# Designing a minibinder against YdaF

An aspartate on a helix of YdaF, a ribosomal N-acetyltransferase from Mycobacteriales, meets the starting binder with both its charged side chain and its backbone. The binder is a 75-residue miniprotein. Every structure and every statement about binding here comes from computation, not experiment.

Target sequence: MNRPAGPCHHEAMEERTLTDGNIWLSRPRPADIGTIVARCQEPSIGEWVTIPRPYGRTEAESFLTDMVDPGWAGRSPTWAIRPAEHGPVIGMIALGAQDETAAEIGFWLGSDARGKGVMSRAVRLVCDFGFDTAGLGLIRISWRAFVGNYASAAVVRRNGFRYEGTDRLGGLQRGVRRDSWLGARLVSDPPGPASDWPAHTIEDPARSQADIH

Starting binder: METIDELRERFRRIVRRYAGDEDRVRREIRRAGDEFLEEYAGRSSRTRPYDFNYLFRKDDGRWVKLHVYLRVPER

Backbone model:
């Protein structure tokens, strides 16, 4: 078992648990498979996130084998979000490396954990680690979500991501192209909420009074 | 007849074997998928979708998140 000891390539990263004392981010493990399956079967997650359908044990096992494991062996970490240090999976968050200085953030949260600031905390922890020179040393973290995913947009907006546009038919979900919103945060950007998002990305049309006529 | 789980493993082996060369990975994945679908050709007009996701690093250091989508005749 001989591995290079030097840091000259930066090809693999050490597994890292992140926490702010309210939530814990740690690598998903085989013991989490049952919970991952249950969460990924929620209709609201499948509607807005590109995951396999149907979603069963094989899909969760493949996620660990084909995404999580090689991600940690490289520079694309995936964390389970937990309400306690050794608690159950309530969500997932990842950085997908594009190169040595840029990555795309992706995440989902189980329906029963929403509306409690959980994902905003998780995004902050991941961005802090991503930008930290002792972490990943990223310069840019990008985000994309299908148009209409107001919850995802609000999370990244609160975390200082700036809106960059609509990527026409830029997303692919189960064989169908969909428009996506694009955003990003640079290491040099202030960490607090961004104010430059268009109004149509902030308001839920279903809660607007515009359709009262 | 190759099963979906066997195809998933076959794709995994292709990714591992040709990691570093994105074009080669994509070509071999395409070929394997086409070969798989040939066993199901002409059996039904109804299809069921399957998704496969793989993560690998190219020789230039950039990462690829490969999404493979197939529609497989049901019978």
């Amino acid at each position: 078992m001989n591995r290079p000891a030097g840091p000259c390539h930066h090809e693999a990263m050490e597994e890292r648990t992140l926490t702010d004392g309210n939530i814990w981010l740690s690598r998903p493990r085989p013991a989490d498979i049952g919970t991952i399956v249950a969460r990924c079967q929620e209709p609201s997650i499948g509607e807005w996130v590109t995951i396999p359908r149907p979603y069963g044990r094989t899909e969760a096992e493949s996620f660990l084998t084909d995404m999580v494991d090689p991600g940690w062996a490289g520079r694309s970490p995936t964390w389970a979000i937990r309400p306690a240090e050794h608690g159950p999976v309530i969500g997932m968050i990842a950085l997908g490396a594009q190169d040595e200085t840029a990555a795309e953030i992706g995440f989902w949260l189980g329906s029963d954990a929403r509306g409690k600031g959980v994902m905003s905390r998780a995004v902050r922890l991941v961005c802090d680690f991503g930008f930290d020179t002792a972490g990943l040393g990223l310069i840019r973290i990008s985000w994309r979500a299908f148009v209409g995913n107001y919850a995802s947009a609000a999370v990244v907006r609160r975390n200082g991501f700036r809106y960059e546009g609509t990527d026409r038919l830029g997303g692919l979900q189960r064989g169908v192209r969909r428009d996506s919103w694009l955003g990003a945060r640079l290491v040099s950007d202030p960490p607090g909420p961004a104010s430059d998002w268009p109004a149509h990305t902030i308001e839920d049309p279903a809660r607007s009074q515009a359709d009262i006529h | 007849m190759e099963t979906i789980d066997e195809l998933r493993e076959r794709f995994r082996r292709i990714v591992r074997r040709y990691a570093g060369d994105e074009d080669r990975v994509r070509r071999e994945i395409r070929r394997a998928g086409d070969e798989f679908l040939e066993e199901y050709a002409g059996r039904s007009s109804r299809t069921r979708p399957y998704d496969f996701n793989y993560l690998f690093r190219k020789d230039d250091g950039r990462w690829v998140k490969l999404h493979v989508y197939l529609r497989v005749p049901e019978r």

That aspartate is target D66. The binder's first helix offers R8 and R12 to target E59 and D66, while its two strands cross target M67 and reach toward target P52, D99 and R174. Each mutant is made from, and compared with, the best design so far, called the baseline. Edited positions always belong to the binder.

## The first helix and the strands

What comes of D to P at position 5, R to K at 12 and W to F at 63? Predicted binding is much weaker, and the mutant cannot be placed reliably. Proline may disturb the helix, lysine may not reproduce R12's salt bridge to target D66, or phenylalanine may fit differently against target G74 and A97.

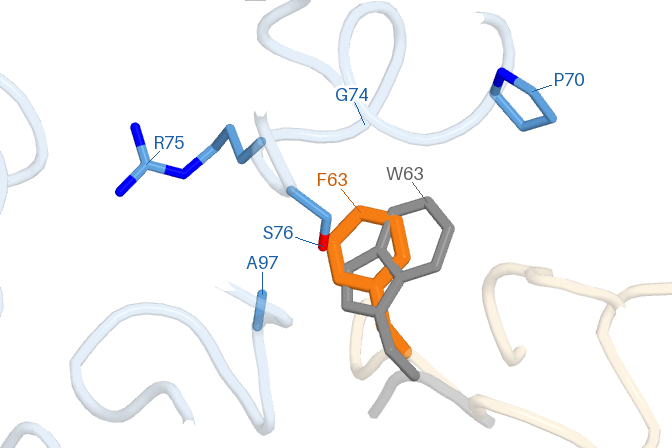
W to F at position 63, with the old side chain gray, the new one orange and target residues, including G74 and A97, blue. Here and below, any dashes link polar atoms that lie close in one sampled model; the discussion ignores those that don't recur across predictions.

How about Y to F at position 54, R to Q at 57 and H to N at 67? Predicted affinity is essentially unchanged, so the baseline stays. F54 rests against target D66 as tyrosine does, suggesting that the hydroxyl is dispensable. Q57 gives up a salt bridge to target E100, and N67 loses a faint contact with target L172.

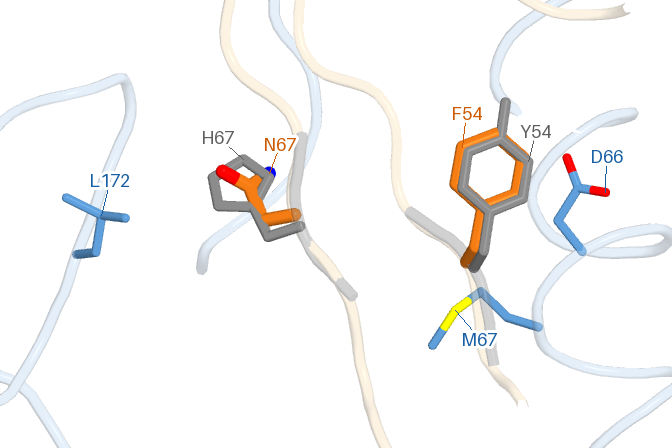
Y to F at position 54 and H to N at 67, with target D66, M67 and L172.

What follows from D to N at position 5, R to V at 8 and R to Y at 16? The mutant ranks far lower, with no dependable binding mode. D5 and R16 only graze the target, whereas R8 pairs with target E59 and hydrogen-bonds to target S62. Valine's side chain can do neither, making it the likeliest cause.

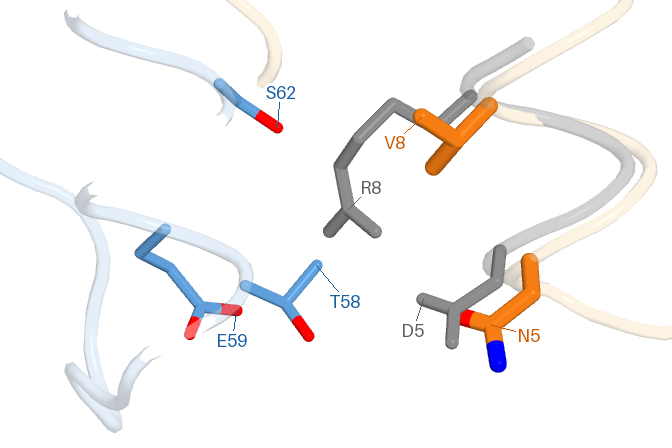
R to V at position 8 and D to N at 5, overlaid on the baseline pose beside target T58, E59 and S62.

And D to W at position 51, Y to R at 54 and R to N at 62? These are predicted to impair binding severely, leaving the pose uncertain. Tryptophan may crowd the loop at target P52, arginine replaces a ring lying against target D66, and asparagine cannot keep the salt bridge to target D99.

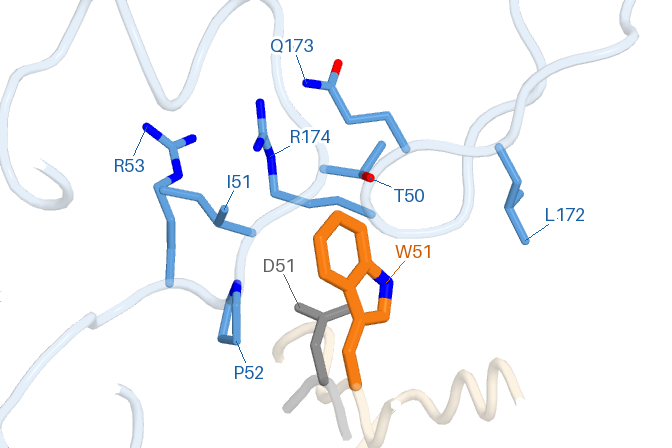
D to W at position 51, near target P52 and R174.

What happens with D to E at position 5, R to V at 8 and D to I at 51? Predicted affinity is far lower, and no trustworthy pose emerges. The arginine facing target E59 is again missing, although the branched hydrophobic residue introduced near target P52 could also contribute.

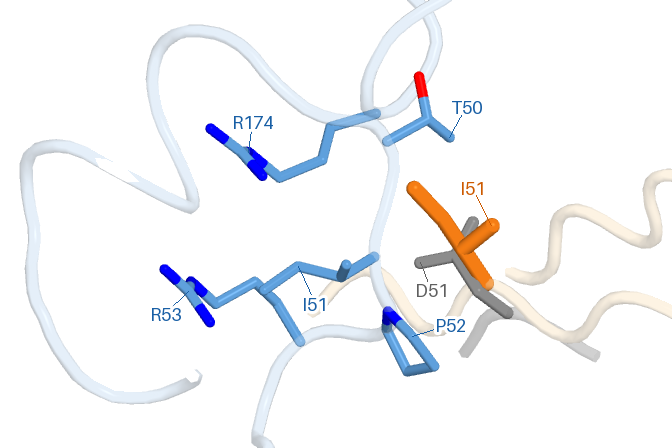
D to I at position 51, near target P52, R53 and R174.

What does R to Q at position 12 do alone? Predicted binding is much weaker, with no settled placement. R12 lies along target T65 and forms a salt bridge with target D66. Glutamine is polar but shorter and neutral, so charge, reach or both appear to matter here.

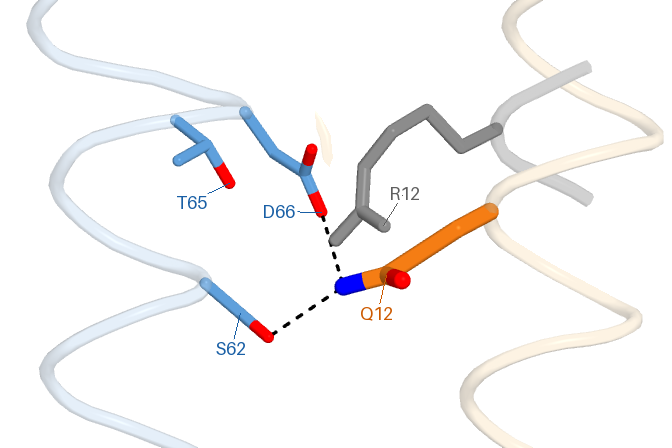
R to Q at position 12, with target S62, T65 and D66.

## Around the first strand

How does the binder fare with R to F at position 48, Y to A at 54 and L to Y at 55? It ranks far lower and has no convincing pose. In the baseline, R48 touches target P54, Y54 covers target D66, and L55 nestles against target M67 and P70 while bonding backbone to backbone with target D66. Reshaping these side chains may unseat the strand.

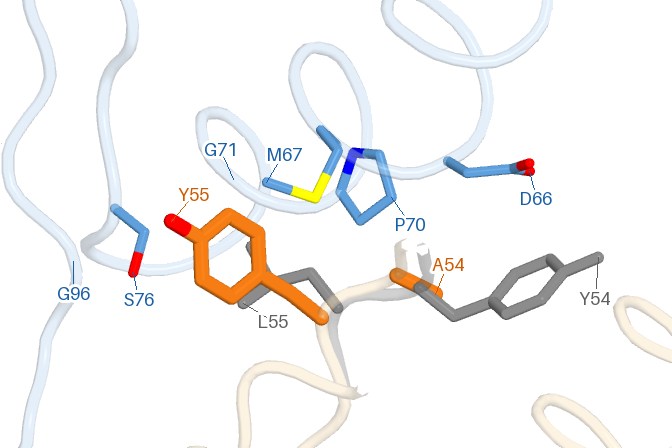
L to Y at position 55 and Y to A at 54, with target D66, M67 and P70.

What about P to R at position 49, R to E at 62 and V to F at 68? Predicted affinity drops sharply, and the binder's placement is unresolved. V68 has no lasting target contact, but the other edits could bring like charges together: R49 near target R53, and E62 near target D99.

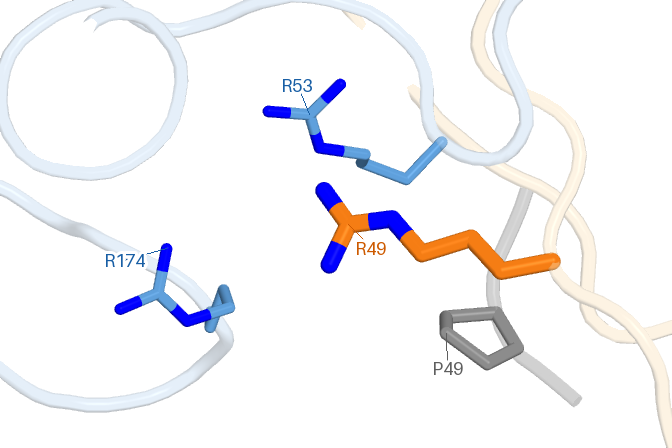
P to R at position 49, with target R53 and R174.

Where do D to E at position 51, N to F at 53 and Y to F at 54 lead? The modelled interface improves, and all three edits enter the baseline. N53 touches only target M67, whereas F53 also reaches target T50, I51 and P52. E51 shifts from target P52 to target R174, and F54 stays against target D66. Covering a largely nonpolar patch with a ring plausibly helps, though no mutant isolates that edit.

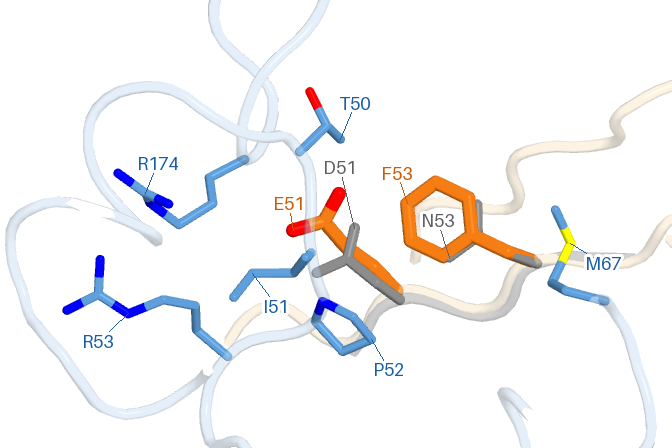
N to F at position 53 and D to E at 51, with target T50, I51, P52, M67 and R174.

What is the effect of D to I at position 5, R to K at 8 and F to N at 54? Predicted binding is far weaker than for the new baseline, and the pose is unreliable. Lysine keeps the charge facing target E59 but lacks arginine's reach and broad bonding group, while asparagine removes the ring against target D66. Either could matter, as could I5.

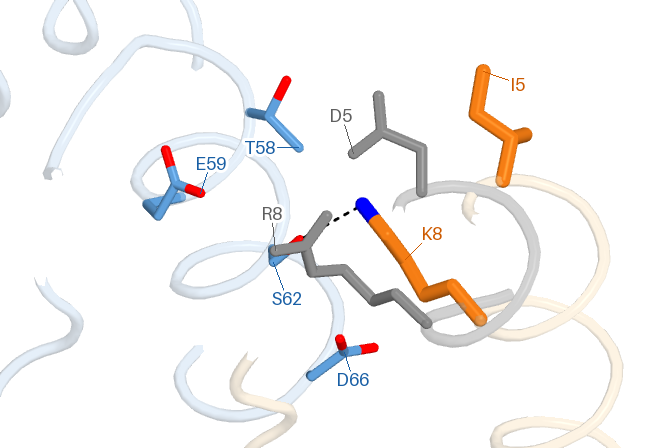
R to K at position 8 and D to I at 5, with target T58, E59 and S62.

## Across both strands

How do E to L at position 51, F to I at 53 and Y to F at 69 perform? They are predicted to impair binding greatly, with no clear docking arrangement. Leucine removes the acid beside target R174, isoleucine may not span target P52 and M67, and the ring against target R174 and G175 loses its hydroxyl.

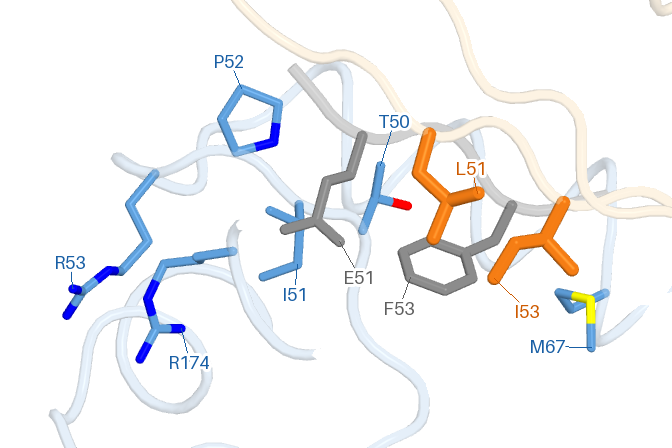
F to I at position 53 and E to L at 51, with target P52, M67 and R174.

And E to Y at position 51, L to W at 55 and Y to N at 69? The mutant ranks far lower and cannot be positioned with confidence. Tryptophan may be too bulky beside target M67 and P70, and both other edits replace residues that contact target R174.

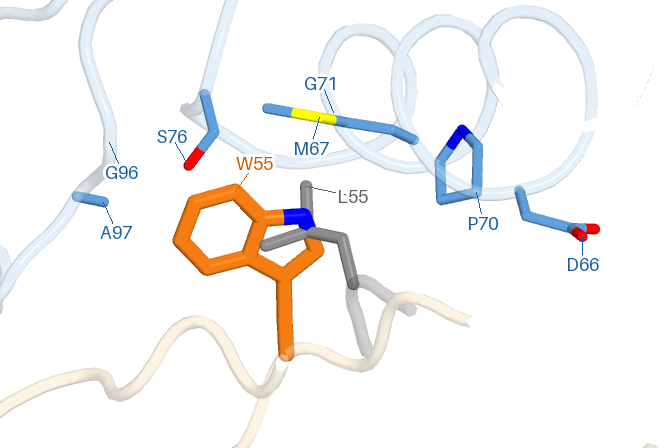
L to W at position 55, with target D66, M67 and P70.

What does W to S at position 63 do alone? Predicted affinity is higher, and S63 joins the baseline. Serine keeps the contact with target A97 but leaves target G74, while binder R62 gains contact with target D99. A smaller side chain may let this stretch of strand settle more comfortably.

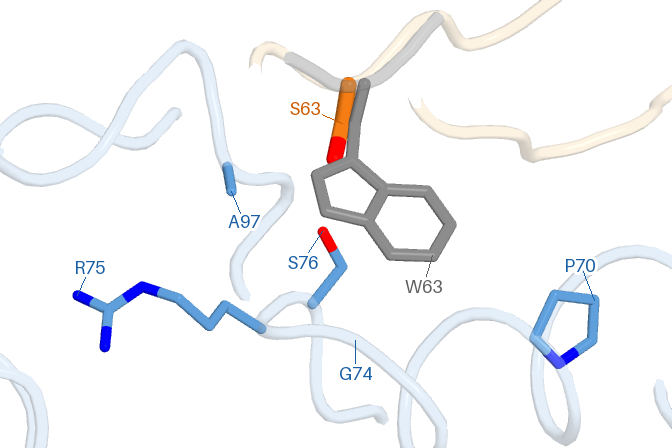
W to S at position 63, with target G74, S76 and A97.

What comes of L to A at position 37, H to Q at 67 and R to E at 71? Predicted binding is stronger, and all three are carried forward. Where histidine leans on target L172, glutamine hydrogen-bonds to its backbone. Binder Y50 gains a hydrogen bond to target E59, binder P49 meets target R174, and binder E51 takes over from Y69 in bonding to that arginine's backbone. Positions 37 and 71 make no persistent target contact, but may act indirectly.

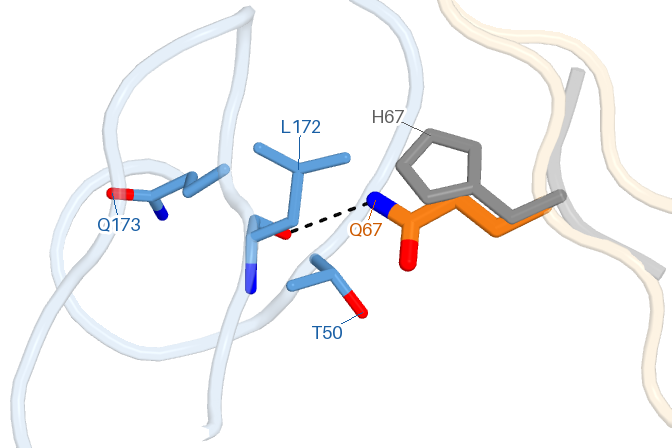
H to Q at position 67, with target T50, L172 and Q173.

How about Y to R at position 50, G to D at 61 and Y to R at 69? The modelled interface deteriorates. R50 forms a salt bridge with target E59 and R69 bonds to the backbone of target R174, but position 50 leaves target P52, and D61 sits near the like-charged target E100. Binder P49, S63 and Q67 also lose interactions, so the costs seem to outweigh the new bonds.

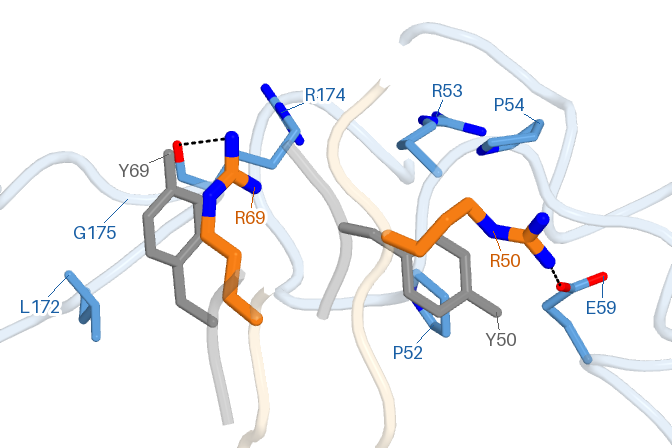
Y to R at positions 50 and 69, with target P52, E59, R174 and G175.

What does E to H at position 51 do alone? Predicted affinity is much lower. Histidine keeps the bond to the backbone of target R174 and even touches target P52, so its own contacts do not explain the drop. However, binder P49 leaves target R174, and binder Y50 and Q67 lose their hydrogen bonds to target E59 and L172, suggesting a disturbed fit nearby.

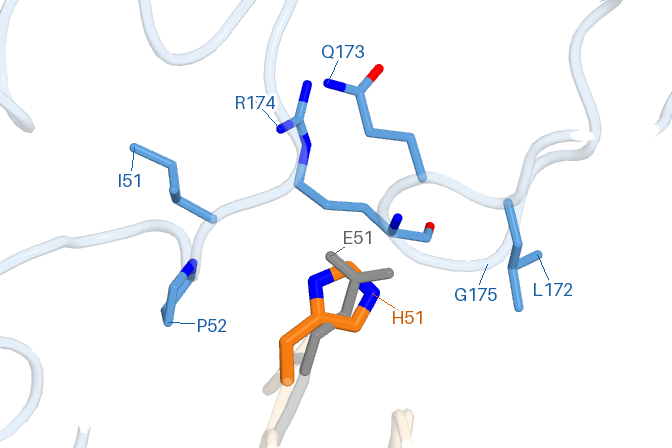
E to H at position 51, with target P52, L172 and R174.

## The whole interface

The best design carries A37, E51, F53, F54, S63, Q67 and E71. It ranks far higher than the start, and its interface is predicted with confidence.

Final binder: METIDELRERFRRIVRRYAGDEDRVRREIRRAGDEFAEEYAGRSSRTRPYEFFFLFRKDDGRSVKLQVYLEVPER

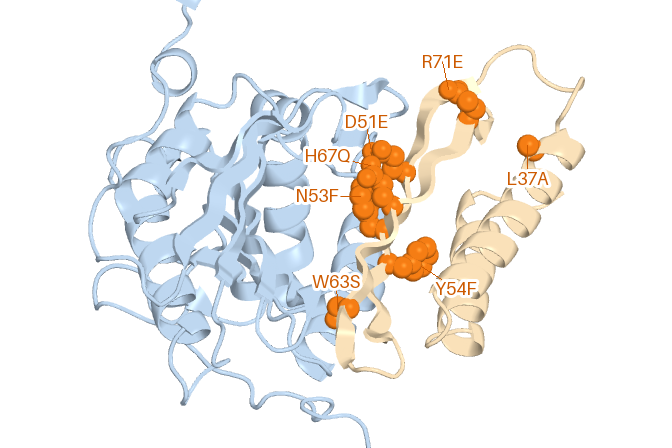
The final complex, with the target pale blue, the binder pale orange and side chains that differ from the start as orange spheres.

What does YdaF want from a binder? Along the target's acidic helix, the predictions favor arginines at binder positions 8 and 12, facing target E59 and D66, with the most direct evidence at 12. On the first strand they favor phenylalanine at 53 across target P52 and M67, an aromatic ring at 54, and leucine at 55, whose backbone bonds to target D66. These strand preferences rest on combined edits.

Around the target's loops, the favored arrangement has glutamate at binder position 51 and glutamine at 67 bonding to the backbones of target R174 and L172, with tyrosines at 50 and 69. A small serine suits position 63, where it hydrogen-bonds to target S76 in the final model. The predictions argue against replacing the arginines at 8 and 12, putting rings at 51 or 55, or placing acids beside target D99 and E100.